Scientist: The target is the antitoxin component of a bacterial toxin-antitoxin system: MSDNFTIDNFESIYEAILLIEERFSEVSQAEDFVLSPHGVIMLDSIAMRLQVIGELVKKIKKSDPDIFTNFPNIEWGMIIRLRDIISHHYAVIDHEIIYDICKNHIPALKAAVSEILKK

The starting binder is a nanobody, numbered sequentially along its chain: QVQLVESGGGLVQAGGSLRLSCAASRSDFDIYLMGWYRQAPGKQRELVADIRIFGNTRYADSVKGRFTIARDNAKNTAYLQMNSLKPEDTAVYYCNARSITRRSDTLWGQGTQVTVSS

Predicted structure:
């Protein structure tokens, strides 16, 4: 079912996840994102990676949507929608939402993508 | 003209169950954090539960294990299942919606009374 296009896109998602994890490892609470210039750099970098993930999930949904039905615990549609929200509203997006995503949703996404890629 | 309409309140005996519903009139419901707050006579309004856009939930300690919050984005509706009700759960329950952007106002329903008799 999966082709090179789908696998390549999931590899790119996986790489984006690893970058998010590396940057989030420096963050212990949501306020860390806004209390220092370094925190803001981490927030900006993570938000950019989340947009990349959303765009790639959108591409996969167009070409191979059935793969997502094997992972119903992941809100794939909201991942795509989050990309649109960040793209249009980043200056006002609540940093607590970015923190919540990193803390509570990235681990499950990583597990699903790792399983798809047999890592 | 976003409106939140609560339903499902009423009088119930202790140990009973109720399911509250909060219907929203907006097509962008899926970007709202949905929550339930309650206010008993003479007390401050307090968070009961909320559910975020990816489906993760929070609960007040006093309701954990008894209440379950859910959302159905296709129906623009949030739900609060309240089991094992106690007299101290008696309050007006308010639905709350907050966009994930700081530019949007917080929205409140008009409230629905829940009364738990002992």

Colleague: All structures and binding outcomes here are computed predictions, not measurements.

Scientist: The first round pairs N56W in the binder's CDR2 loop with S104G in CDR3. The starting design has no reliable placement on the target, so neither old residue has assignable contacts. Is the result a better binder, a worse one, or equivalent?

Colleague: A worse binder, by prediction, and still without a reliable placement. Tryptophan adds bulk and glycine adds flexibility, but their effects can't be separated here. The start remains the running best.

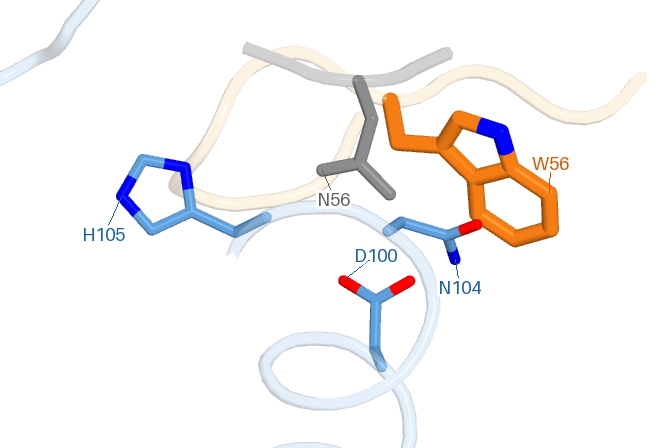
N56W with target Asp100, Asn104 and His105, showing the old side chain in gray, the new one in orange and target residues in blue. Here and below, any dashes link polar atoms that lie close in one sampled model; only those that persist from model to model count as bonds in the text.

Scientist: I31S changes a CDR1 isoleucine whose partners are unknown. Does it improve binding over the running best?

Colleague: No, predicted binding declines, and we keep Ile31. Serine may remove useful hydrophobic surface, though the pose is too uncertain to show that.

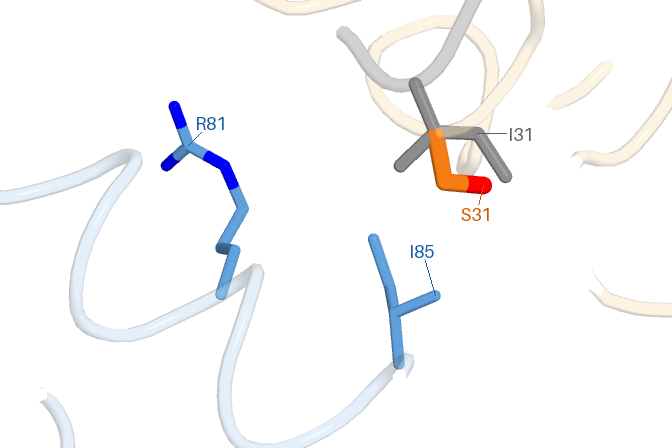
I31S with target Arg81 and Ile85.

Scientist: Thr101 in the binder's CDR3 has no defined contacts either. If we make T101S, do we lose affinity?

Colleague: Yes, modelled affinity falls, so the substitution is dropped. No clear pose emerges. Serine keeps threonine's hydroxyl but lacks its methyl group, which suggests that nonpolar bulk matters here.

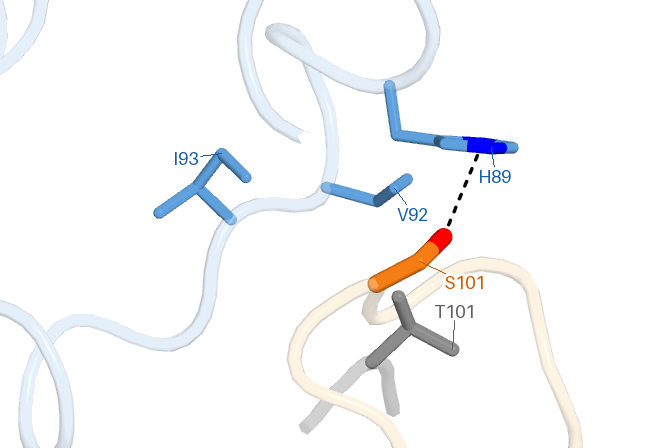
T101S with target His89, Val92 and Ile93.

Scientist: Take L33P in CDR1 together with R102A in CDR3, again with no contacts to go on. Better, worse, or equivalent?

Colleague: Worse in the prediction, with the placement still unresolved, and neither is kept. Proline restricts the backbone, while alanine removes a long, charged side chain. Either could be responsible.

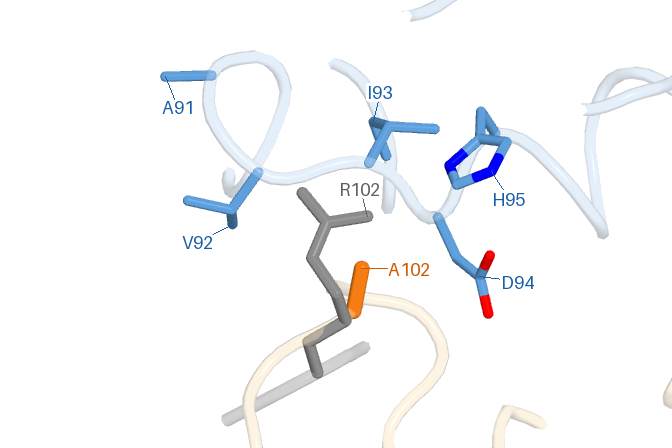
R102A with target Ala91, Val92, Ile93, Asp94 and His95.

Scientist: I53T alters a CDR2 isoleucine with no established partner. Is binding better than for the running best?

Colleague: No, it is expected to weaken, so Ile53 stays. Threonine is also branched but is smaller and more polar. Lost hydrophobicity is a plausible cause, with no dependable pose to confirm it.

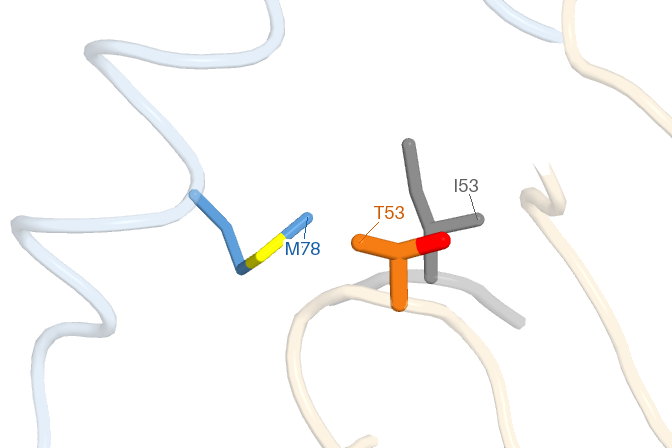
I53T with target Met78.

Scientist: Its neighbour in the binder, Phe54, is equally unplaced. Does F54T cost affinity?

Colleague: Yes, computed affinity drops, and the start is still the running best. There are no trustworthy contacts to explain it, but threonine may be a poor substitute for a broad aromatic surface.

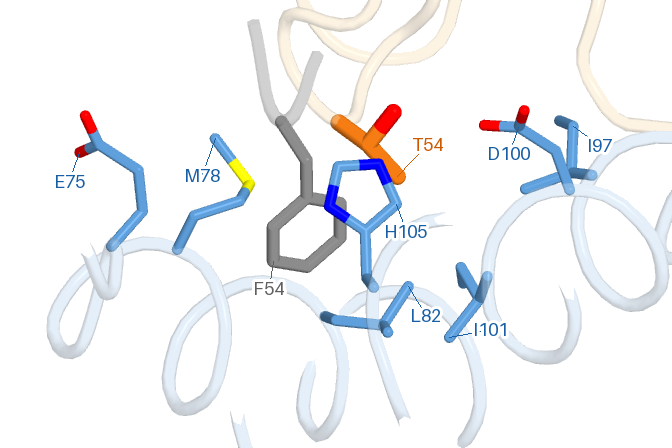
F54T with target Glu75, Met78, Leu82, Ile97, Asp100, Ile101 and His105.

Scientist: Return to binder Thr101, still without defined contacts, and evaluate T101I: better, worse, or equivalent?

Colleague: A better predicted binder, and the new running best. There is now a credible pose, with Ile101 resting against target His89 and Val92. Serine, threonine and isoleucine fare progressively better here, so the position seems to reward a larger, more hydrophobic side chain.

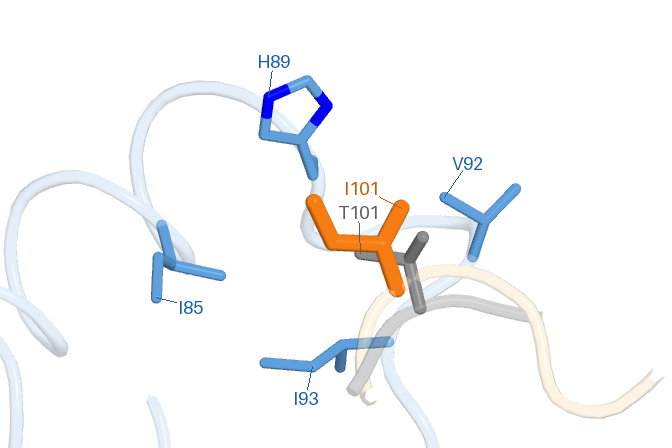
T101I with target Ile85, His89, Val92 and Ile93.

Scientist: With T101I carried forward, binder Leu33 lies against Ile97 on a target helix. Does L33V improve binding?

Colleague: No, predicted binding is about on a par, so Leu33 is retained. The shorter valine makes no consistent contact with the target, which suggests that leucine's contact contributes little in this design.

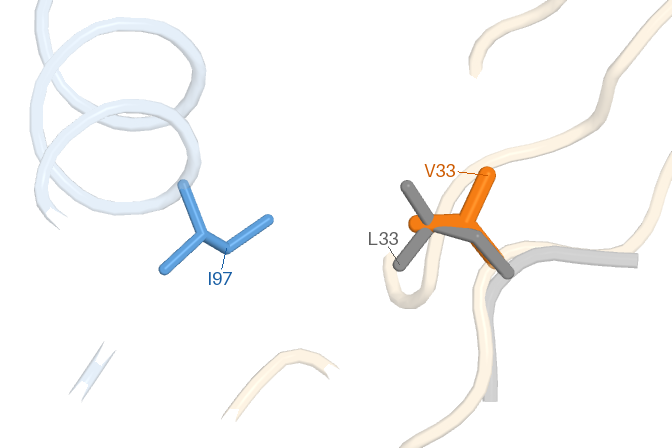
L33V with target Ile97.

Scientist: Asp30 in the binder's CDR1 sits against target Arg81, a helix residue, and forms a salt bridge with it. If we make D30S, do we lose affinity?

Colleague: Yes, predicted affinity falls sharply, and the binder no longer has a clear placement. Serine is shorter and uncharged, so the likely cause is the loss of a charge pair that holds the loop in position. Asp30 stays.

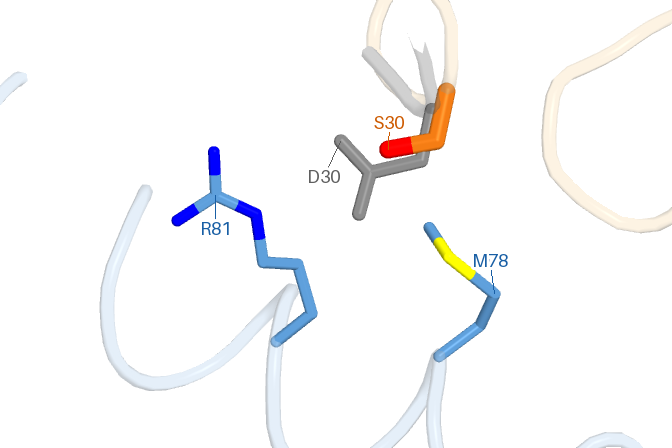
D30S with target Met78 and Arg81.

Scientist: D30E preserves the negative charge that pairs with target Arg81. Is that better, worse, or equivalent?

Colleague: Far worse in the prediction, and the pose again becomes uncertain, so it is discarded. Charge alone is apparently insufficient. Glutamate's extra methylene may put the carboxylate in an unsuitable place or leave it too mobile.

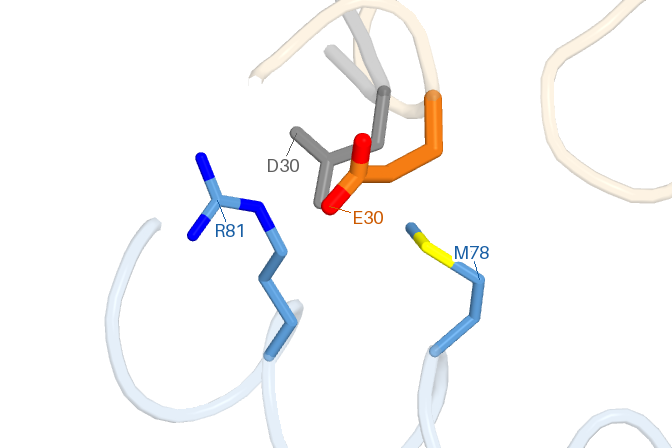
D30E with target Met78 and Arg81.

Scientist: Binder Asn56 now hydrogen-bonds to target Asp100 and His105, and also leans on that histidine. Does N56T improve on the running best?

Colleague: Yes, modelled binding improves, and N56T joins T101I. Thr56 keeps the hydrogen bonds, though it loses the packing against His105. Elsewhere, binder Asp30 gains contact with target Met78, binder Arg52 with target Asp100, and binder Ile53 with target Ile97. A compact polar residue may let the loops settle closer, which would also fit the poorer result of the pair containing N56W.

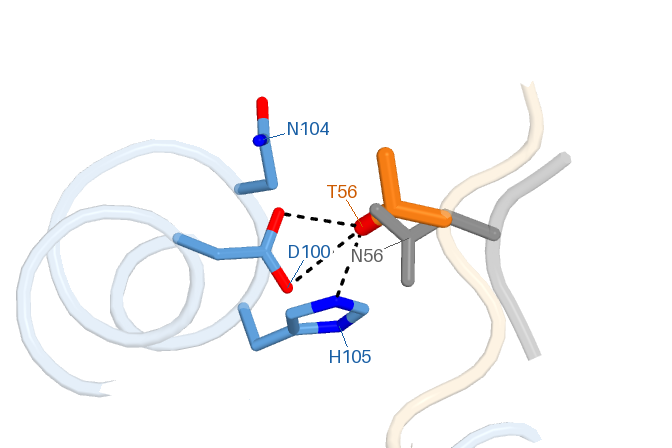
N56T with target Asp100, Asn104 and His105.

Scientist: Binder Asp30 now touches target Met78 as well as its salt-bridge partner, Arg81. Do we lose affinity with D30L?

Colleague: Yes, the computed loss is large, and the running best is unchanged. Leucine finds no lasting contact, even with the methionine nearby. It branches much like aspartate, so similar shape without the charge seems inadequate.

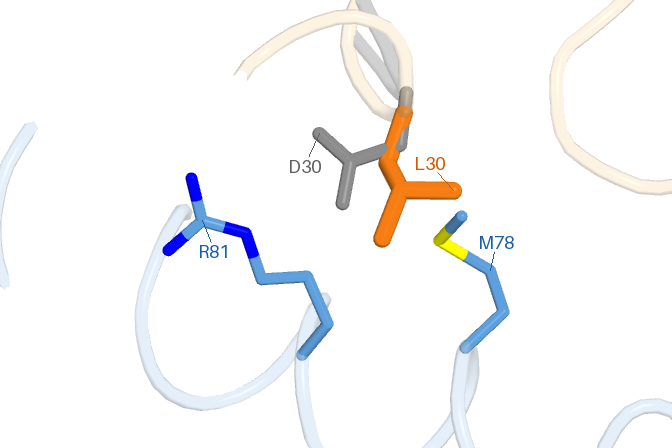
D30L with target Met78 and Arg81.

Scientist: D30W puts an aromatic side chain where aspartate meets target Met78 and Arg81. Better, worse, or equivalent?

Colleague: A worse predicted binder, though the drop is smaller than with leucine. Tryptophan lies against target Met78, Arg81 and Ile85, but cannot form the salt bridge. Its broad ring probably compensates only in part, and we keep aspartate.

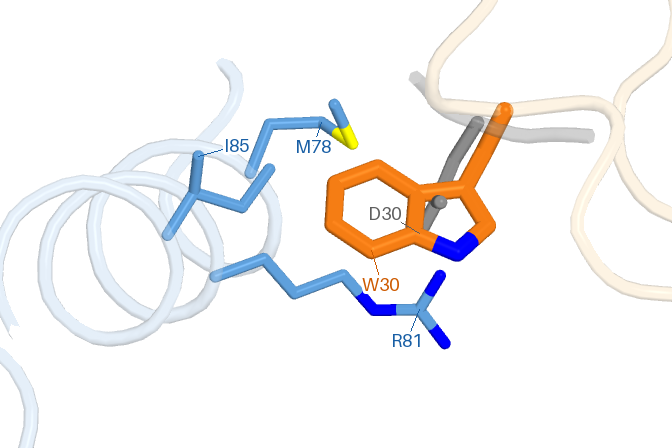
D30W with target Met78, Arg81 and Ile85.

Scientist: Arg52 in the binder's CDR2 rests against target Asp100. Does the R52Y version bind better than the running best?

Colleague: Yes, it is predicted to, and it is carried forward. Tyr52 keeps the contact with target Asp100 and adds Ile97. The arginine shows no salt bridge to that aspartate, so its charge may be dispensable, while an aromatic ring can cover the nearby hydrophobic surface.

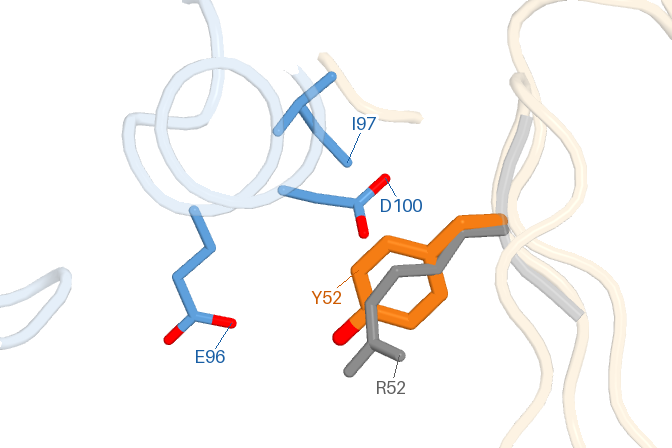
R52Y with target Glu96, Ile97 and Asp100.

Scientist: In this running best, binder Leu33 has no consistent target contact. If we make L33V now, do we lose affinity?

Colleague: No, we gain predicted affinity, and Val33 is kept. It only grazes target Ile97, so the contacts don't really explain the gain. The same substitution is neutral without N56T and R52Y, which suggests that its value depends on the surrounding residues.

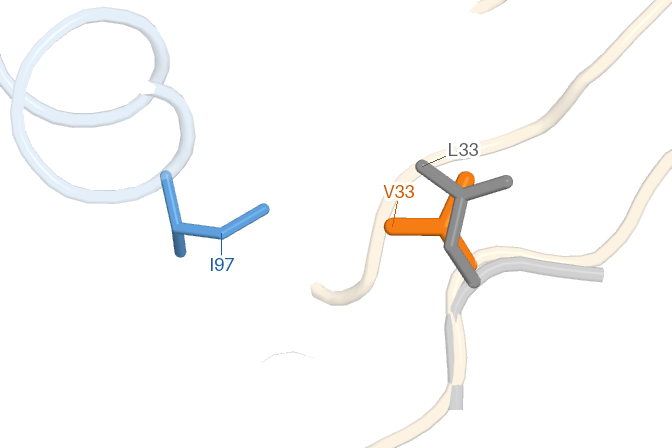
L33V with target Ile97.

Scientist: In CDR3, binder Ile100 contacts target Ile85 and Ile97, and its backbone hydrogen-bonds to that of target Asp94. Binder Arg103 also touches Asp94. Evaluate I100A with R103N: better, worse, or equivalent?

Colleague: Better, by prediction, and both are kept. Ala100 retains the backbone bond and the Ile97 contact but loses Ile85, while Asn103 has no regular partner. Binder Arg102 now lies against target Val92 and forms a backbone-to-backbone hydrogen bond with it. Binder Ile31 gains contact with target Arg81, and binder Arg98 loses its salt bridge to target Asp94. Smaller side chains may let CDR3 run closer along the target loop, but neither substitution can be credited alone.

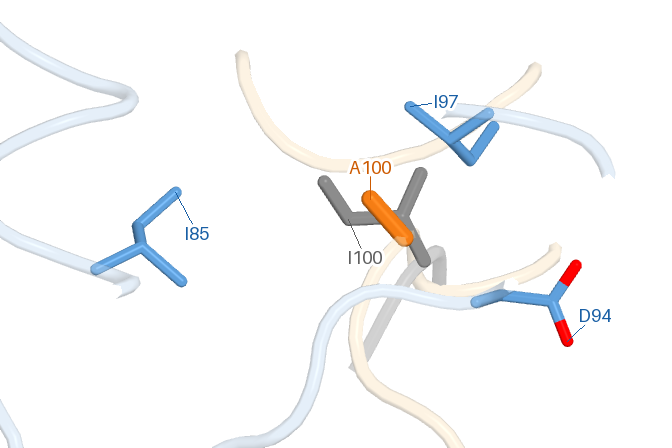
I100A with target Ile85, Asp94 and Ile97.

Scientist: Which design is best overall?

Colleague: The one carrying L33V, R52Y, N56T, I100A, T101I and R103N. It is predicted to bind far better than the start, with a confidently modelled interface. Its sequence is: QVQLVESGGGLVQAGGSLRLSCAASRSDFDIYVMGWYRQAPGKQRELVADIYIFGTTRYADSVKGRFTIARDNAKNTAYLQMNSLKPEDTAVYYCNARSAIRNSDTLWGQGTQVTVSS

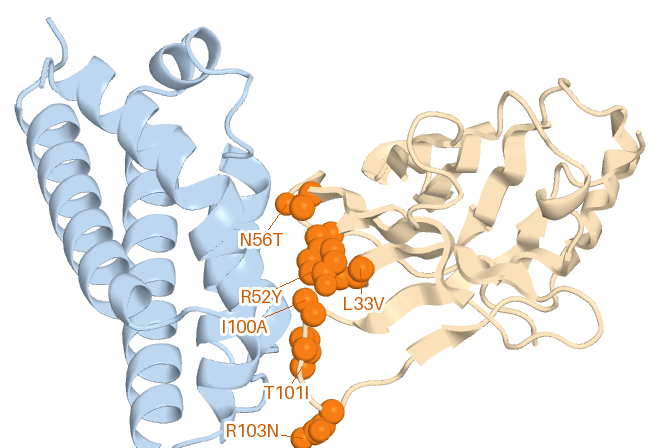
The whole final complex, with the target in pale blue, the binder in pale orange and the side chains that differ from the start as orange spheres.

Scientist: What does this target want from a binder?

Colleague: The predictions favor hydrophobic cover for its helices, combined with precisely placed polar groups. In CDR1, that means aspartate at position 30, paired with target Arg81, and a hydrophobic Ile31 against target Arg81 and Ile85.

In CDR2, they favor aromatic and aliphatic side chains. Binder Tyr52 covers target Ile97 and Asp100 and, in the final design, hydrogen-bonds to Glu96. Binder Ile53 meets target Met78 and Ile97, while binder Phe54 sits among target Glu75, Met78, Ile79, Leu82, Ile101 and His105. At position 56, a compact threonine supplies hydrogen bonds to target Asp100 and His105.

In CDR3, they favor backbone pairing of binder Ala100 and Arg102 with the target loop at Asp94 and Val92. Between them, position 101 prefers hydrophobic isoleucine, which ends up against target Ile85 and Ala91. Binder Arg98 contributes a salt bridge to target Glu96.

Above all, the predictions argue against replacing binder Asp30, even with glutamate. They also disfavor small polar residues at binder positions 31, 53, 54 and 101, although that evidence comes largely from uncertain poses. Smaller side chains at positions 33, 100 and 103 are favored with qualifications: valine helps only in the later background, and the other two are supported only as a pair.